# A helical minibinder against a bacterial PD(D/E)XK endonuclease domain-containing protein

The starting design is an 85-residue minibinder that lays its second and third helices against a helix near the N-terminus of the target, a bacterial PD(D/E)XK endonuclease domain-containing protein.

Target sequence: MHIKTKGYIAEMYVAARLIEDGWRVLNPIGENNRYDLVAEKDGKFVRIQVKYVTPKNGAMDVNCRSSNNWSVLSYSAKEIDVIAAFNPEDKLIYYIPVSEINKCTFKLRIKPTKNRQKLKVHLTDDFVKLKF

Starting design: QSIKERYLLAVAKQAKRYSKNPKMSSAAHIFFFYFLKAMEHSDDPEEFESVFETAIEVLGRVAKRRRFDDEDEEEFKEELRKLLQ

Modelled complex:
Amino acid sequence: MHIKTKGYIAEMYVAARLIEDGWRVLNPIGENNRYDLVAEKDGKFVRIQVKYVTPKNGAMDVNCRSSNNWSVLSYSAKEIDVIAAFNPEDKLIYYIPVSEINKCTFKLRIKPTKNRQKLKVHLTDDFVKLKF
Amino acid sequence: QSIKERYLLAVAKQAKRYSKNPKMSSAAHIFFFYFLKAMEHSDDPEEFESVFETAIEVLGRVAKRRRFDDEDEEEFKEELRKLLQ
């Protein structure tokens, strides 16, 4: 499947989930937008970039680069508010605030069990809600 | 008569049908928008089918929240299957 097509599939699932959760969804016009869609609720606007992320080894490795350069991580905070990571295997969506991103890759671990997580890691269960 | 043109015709017919329902017009626009964007970059029939199945699932979820009839969803799916034959 073409990588752009995977992106559009993920965007459709994210848009539908946002509508189900009571958000209005806005699509930007033009080719140079850094975000894929905007969610609006009660006058609050959230700029969302959507990622199609197939899990590997029990984790989703979300690519957070806005370009091929390490120095542009701070540009992501100026350009988008949230990365929505779509898992095509279960069709679930996780919302990562850009403020929590300090590396080029953000790893979300899929919980095997609740009582076995002793390490400080980012779990999918902690990113299920879009909070803004 | 290409397969892409047949998909576009089927999608346009269903989008027109759903756009007459004010509870569904926003969902129909999102569905149509993403389908057109995906078809712009691909000529692969399997990719069109994947995008279409996603669109049907997404529209069905939004329709159920807005009291959309399940019979209308099934009719839409059946019309598309006929066009793919």

On binder helix 2, F33 rests on target N27, Y34 hydrogen-bonds to target E11 and N27, and K37 and A38 lie against target Y8. Helix 3 runs from E47, at the target's N-terminus, through V51, T54 and V58, over target I9, M12, Y13 and A16, to V62 and R65, beside target I19 and E20. Binder E57 and R61 form salt bridges with target K91 and E20, respectively.

All structures and binding changes here are computed predictions, not experimental observations. Each candidate applies one or two swaps to the working design, the best so far, and is compared with it.

## Around the target's N-terminus and N27

The candidate S42G+V51Y underperforms the starting design in silico by a wide margin, with no reliable pose. In the starting design, binder S42 only grazes target T5, while V51 sits against I9. A tyrosine may be too bulky there, and glycine may loosen the loop, but the two effects cannot be separated.

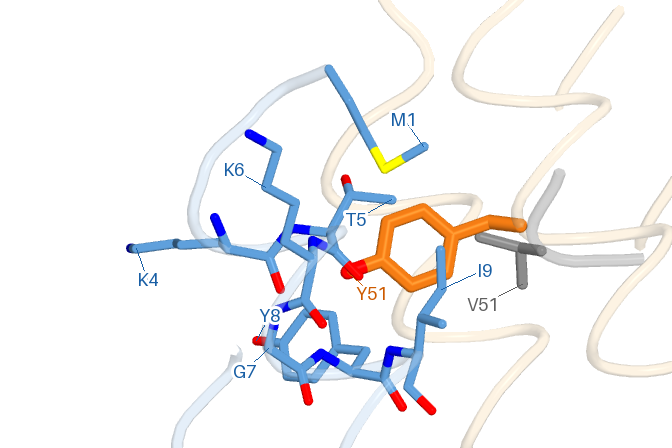
V51Y overlaid on the earlier pose near target T5, Y8 and I9, with the old side chain gray, the new one orange and target residues blue. Throughout, dashed lines are the polar contacts of just the one model drawn; the description keeps to bonds found in a majority of the models.

With F33W+E47R, predicted affinity is far lower, and the binder again has no dependable placement. Binder F33 normally leans on target N27, while E47 lies against M1, H2 and T5 and hydrogen-bonds to T5 and the H2 backbone. Arginine cannot accept hydrogen bonds as a carboxylate does, which could matter here, although the larger ring at 33 may also contribute.

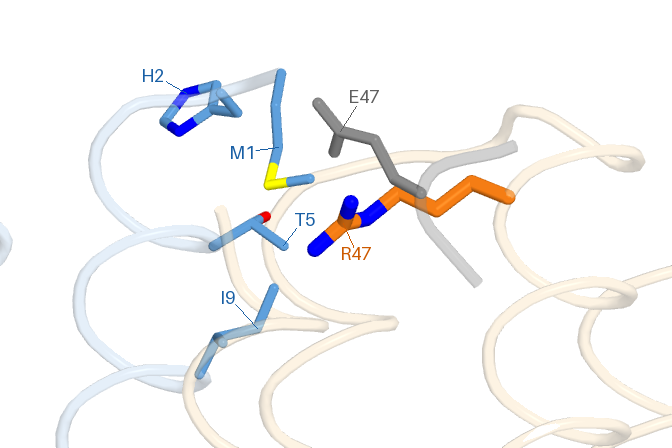
E47R overlaid on the earlier pose beside target M1, H2, T5 and I9.

S50A makes the modelled interaction stronger and becomes the working design. Binder residue 50 only brushes target M1 and I9, whether serine or alanine, so the contacts do not explain the gain. Alanine's greater preference for helices may steady helix 3.

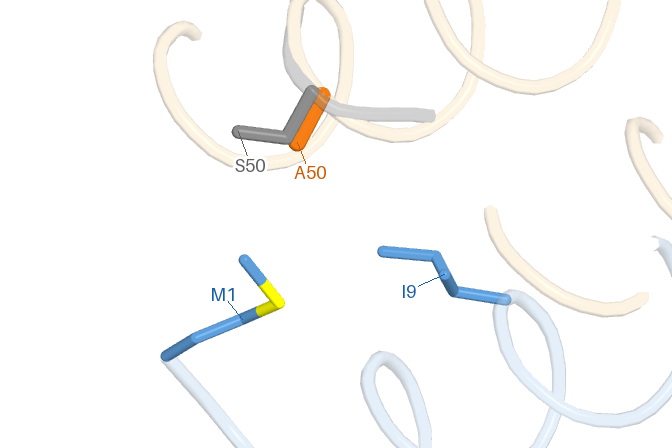
S50A next to target M1 and I9.

Y34F+E47R is predicted to destabilize the complex severely, leaving no trustworthy pose. Binder Y34 lies against target E11 and M12, and phenylalanine lacks the hydroxyl that bonds to N27. E47R has now appeared in both this candidate and an earlier large loss, which makes it suspect, though it is never tested alone.

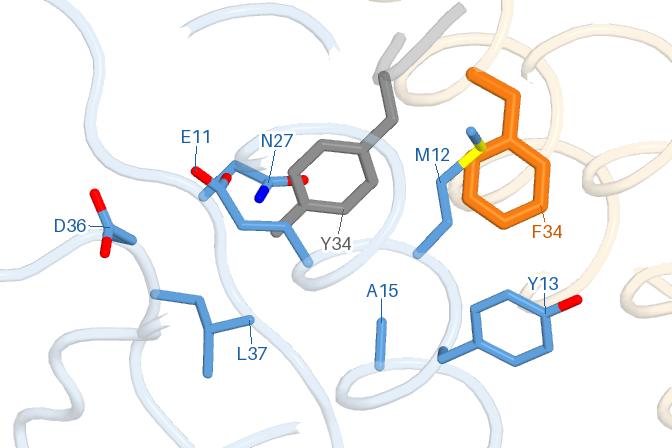
Y34F overlaid on the earlier pose among target E11, M12, N27 and D36.

## The M12 and Y13 patch and its neighbours

For T54A, the predicted effect is negative. Binder T54 rests on target M12 and Y13, whereas alanine touches I9 and Y13 and gives up M12. Threonine's branched side chain probably fills this part of the surface better than a lone methyl group.

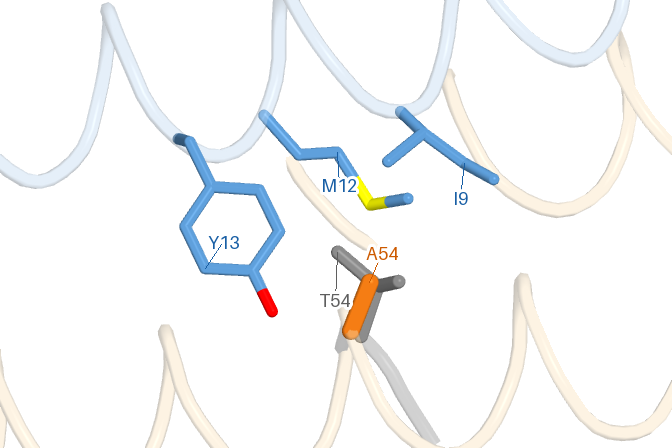
T54A against target I9, M12 and Y13.

V58K underperforms sharply in silico, and its position on the target becomes uncertain. Binder V58 sits on target Y13 and A16, in the middle of a largely nonpolar face. The likely explanation is that a long, charged lysine finds neither room nor a compensating partner there.

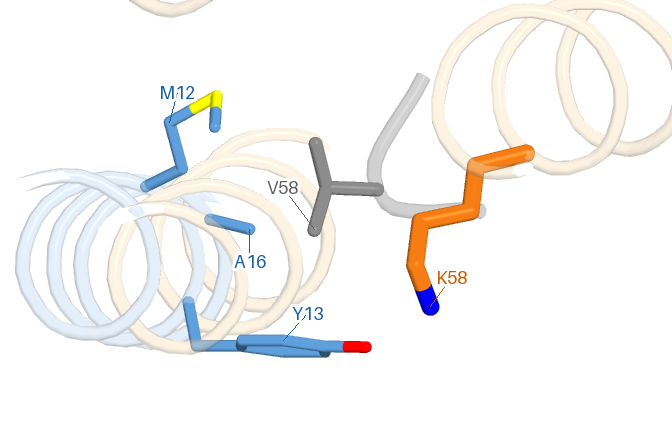
V58K overlaid on the earlier pose by target M12, Y13 and A16.

The modelled interaction gets much weaker with F31G+Y34M. In the working design, binder F31 covers target M12 and A16, while glycine makes no lasting contact. Methionine at 34 still lies on target E11 and M12 but loses the hydrogen bond to N27. Helix 3 also lets go in places: V51 leaves target I9, and E57 loses its bonds to Y13 and K91. Removing the ring at 31 plausibly leaves a gap, but both swaps may contribute.

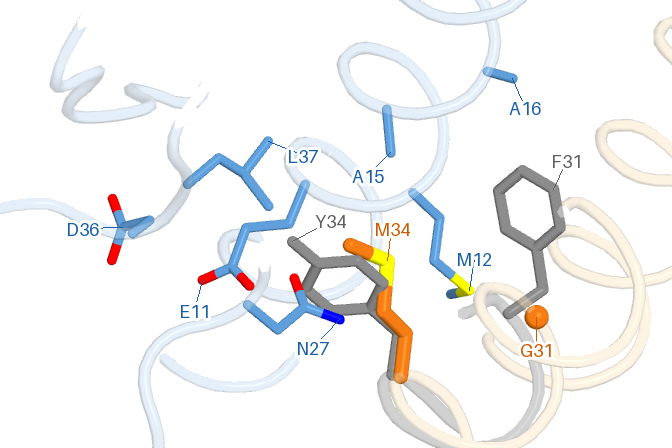
Y34M and F31G with target E11, M12, A15, A16 and N27.

Predicted affinity is lower for Y34N+E47H. The short asparagine hardly reaches target E11, M12 or N27. Histidine keeps a hydrogen bond to target T5 but loses M1 and H2. Binder K37 gains a salt bridge to target E11, yet R65 comes close to the like-charged R17, and the same helix 3 contacts with I9, Y13 and K91 disappear. Reduced reach at either swapped position could account for the loss.

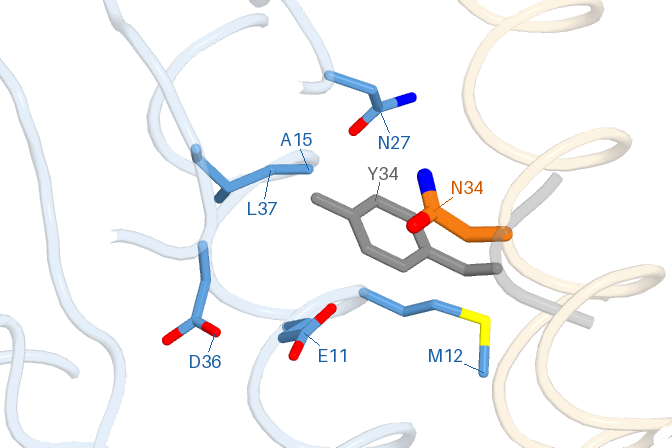
Y34N facing target E11, M12 and N27.

K37F+E57W has a strongly negative predicted effect and yields no convincing pose. Binder K37 ordinarily lies along target Y8, and E57 hydrogen-bonds to Y13 while pairing with K91. The swaps replace two charged side chains with large rings, and tryptophan cannot make that salt bridge. Which matters more is unresolved.

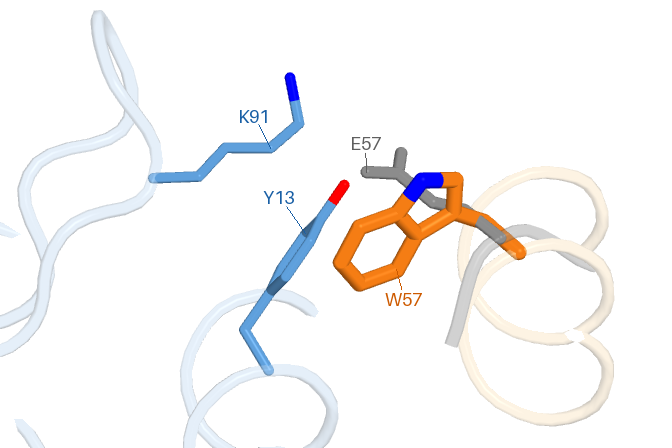
E57W near target Y13 and K91.

## The charged edge at E20 and K91

R61G is predicted to destabilize the complex. Binder R61 lies against target E20 and forms a salt bridge with it, despite the nearby positive charge of R17. Glycine scarcely touches E20, and the bridge from binder E57 to target K91 also goes. The missing charge pair is a likely cause, perhaps compounded by glycine's flexibility in a helix.

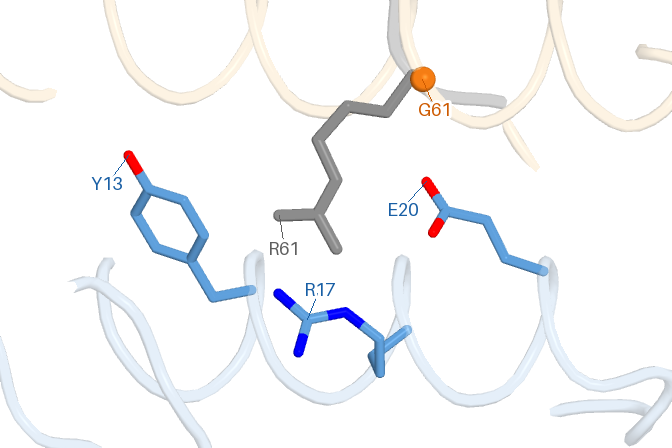
R61G with target Y13, R17 and E20.

R61L also underperforms in silico. Leucine only skims target A16 and E20 and cannot form a salt bridge. Since leucine suits helices well, the two single swaps together suggest that arginine's reach and charge matter beyond any effect on the backbone.

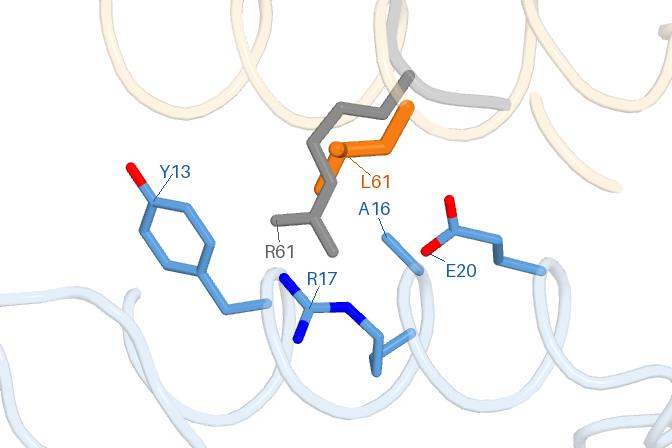
R61L beside target A16, R17 and E20.

With E57A+R61V, the modelled interaction gets weaker. Alanine retains only a light touch on target Y13, without the hydrogen bond or the bridge to K91. Valine sits against target A16 and E20, and binder Y34 picks up Y8, but this nonpolar contact apparently cannot replace the lost polar interactions.

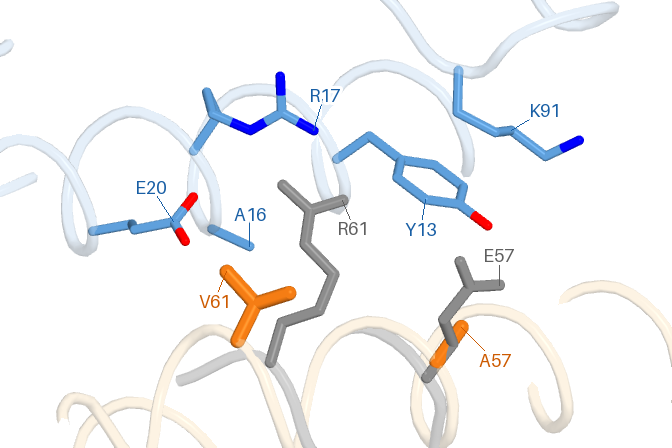
R61V and E57A with target Y13, A16, E20 and K91.

The predicted effect of F31Y+T54E is negative. Tyrosine at 31 loses target A16 and barely reaches M12. Glutamate at 54 trades M12 for I9 and takes over the bonds to target Y13 and K91, which binder E57 loses. Binder I30 and A55 now meet target M12, and R61 meets K91, while V58 leaves A16. The polar bonds seem merely to change hands while the original nonpolar fit is disturbed, though neither swap is isolated.

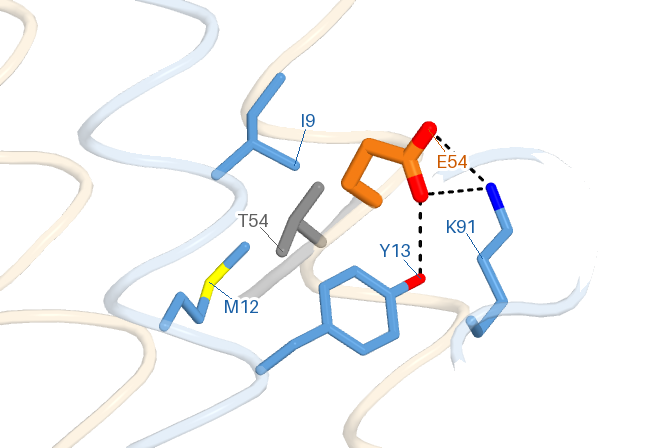
T54E among target I9, M12, Y13 and K91.

## Helix 2 against E11, V25 and N27

Y34K+R66L outperforms the working design in silico and replaces it. Like tyrosine, lysine lies against target E11 and M12. In place of the hydrogen bond to N27, it makes a salt bridge with E11 and a hydrogen bond to the backbone of target D36. Binder R66 only grazed target I19, and leucine there has no consistent contact. Meanwhile, binder E47 sits less closely against target H2 and T5. Lysine's long stem and charged tip offer the likeliest explanation, but R66L could help indirectly.

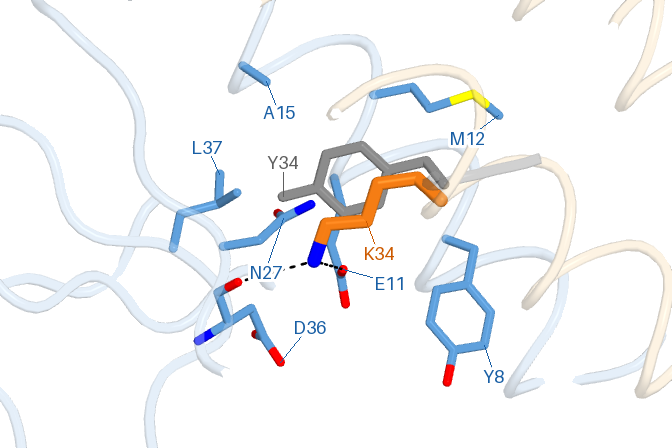
Y34K with target E11, M12, N27 and D36.

For I30V+R61E, predicted affinity is much lower. The shorter valine at 30 touches target N27 instead of V25. Glutamate at 61 pairs with target R17 but abandons E20. Binder F31 loses target A15 and I19, T54 loses I9, and binder E40 approaches the like-charged target E31. Added contacts from K34 to target Y8 and from E47 to H2 do not make up the difference. The R17 bridge may be a poor substitute for the E20 bridge, although the shift of helix 2 could matter as much.

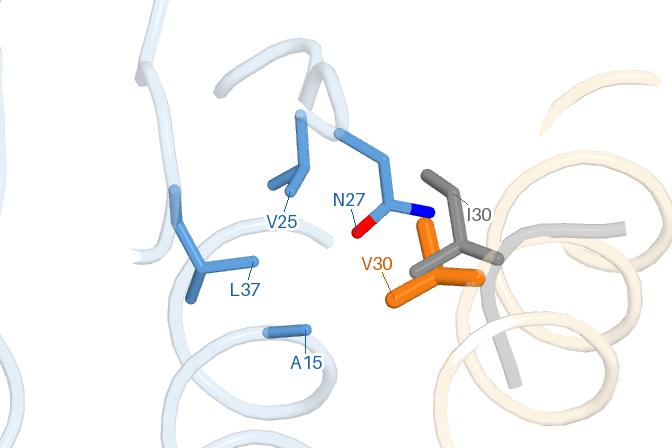
I30V near target A15, V25 and N27.

F33L+R61Q makes the modelled interaction weaker. Leucine only brushes target N27, and neutral glutamine only brushes E20. Binder K34 gains target Y8 but loses its bond to the D36 backbone, F31 again leaves A15 and I19, and E47 regains H2 and T5. The result fits the apparent need for arginine at 61, without ruling out a cost from removing the ring at 33.

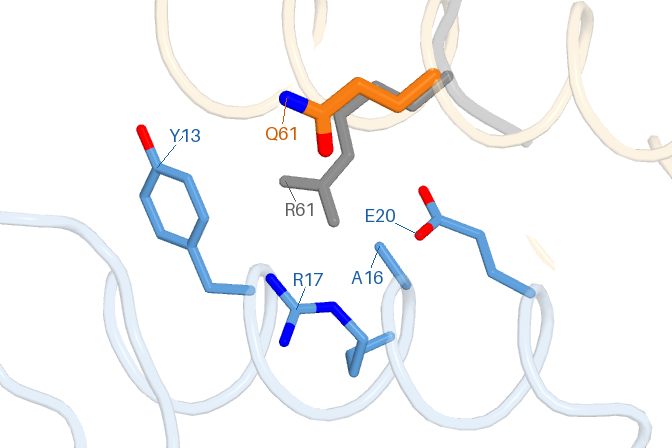
R61Q beside target Y13, R17 and E20.

I30L+V51A is predicted to stabilize the complex and is carried forward. Leucine keeps the contact with target V25 and adds N27. Alanine at 51 only grazes target I9 and M12, where valine sat firmly on I9. The backbone of binder A38 now hydrogen-bonds to target T5, and E47 settles against H2 and T5, while A38 and H41 come away from Y8. A smaller residue at 51 may let the helices reseat, or leucine may simply fit better, and the credit cannot be divided.

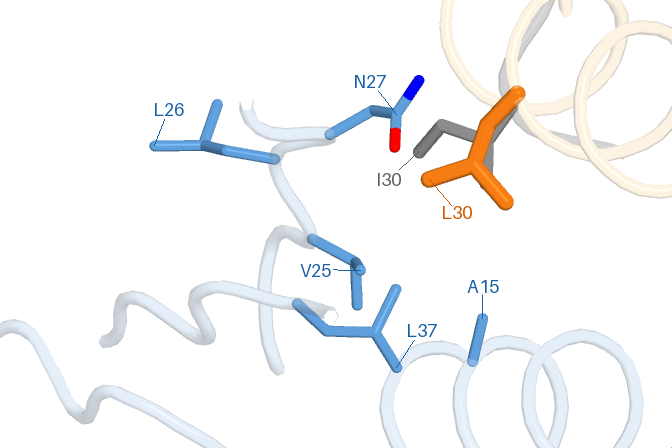
I30L against target V25, L26 and N27.

## The resulting complex

The best design overall carries I30L+Y34K+S50A+V51A+R66L. Its predicted affinity is far higher than that of the starting design, and its interface is modelled with confidence. In this model, binder K34 hydrogen-bonds to target N27 as well as engaging E11 and D36.

Final design: QSIKERYLLAVAKQAKRYSKNPKMSSAAHLFFFKFLKAMEHSDDPEEFEAAFETAIEVLGRVAKRLRFDDEDEEEFKEELRKLLQ

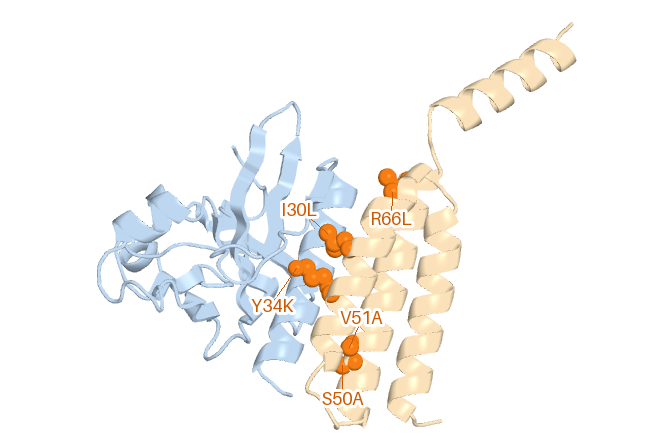
The whole final complex, with the target pale blue, the binder pale orange and side chains that differ from the start as orange spheres.

## What this target wants

The predictions favor a close, mostly nonpolar fit over target M12, Y13, A15, A16 and I19. The binder supplies it with phenylalanine at 31, threonine at 54 and valines at 58 and 62. Single swaps argue against lysine at 58 and alanine at 54, while the evidence for F31 comes from paired swaps.

Around that centre, the predictions favor side chains that reach polar partners: binder K34 for target E11 and the D36 backbone, E47 for the N-terminus, E57 for Y13 and K91, and R61 for E20. Position 61 is the best supported, since every candidate that replaces its arginine has lower predicted affinity.

Alanine is favored at binder position 50, as is the combination of alanine at 51 with leucine at 30, which spans target V25 and N27. Arginine at 47, large rings at 37, 51 or 57, and glycine at 31 are best avoided, with the caution that each was seen only alongside another swap.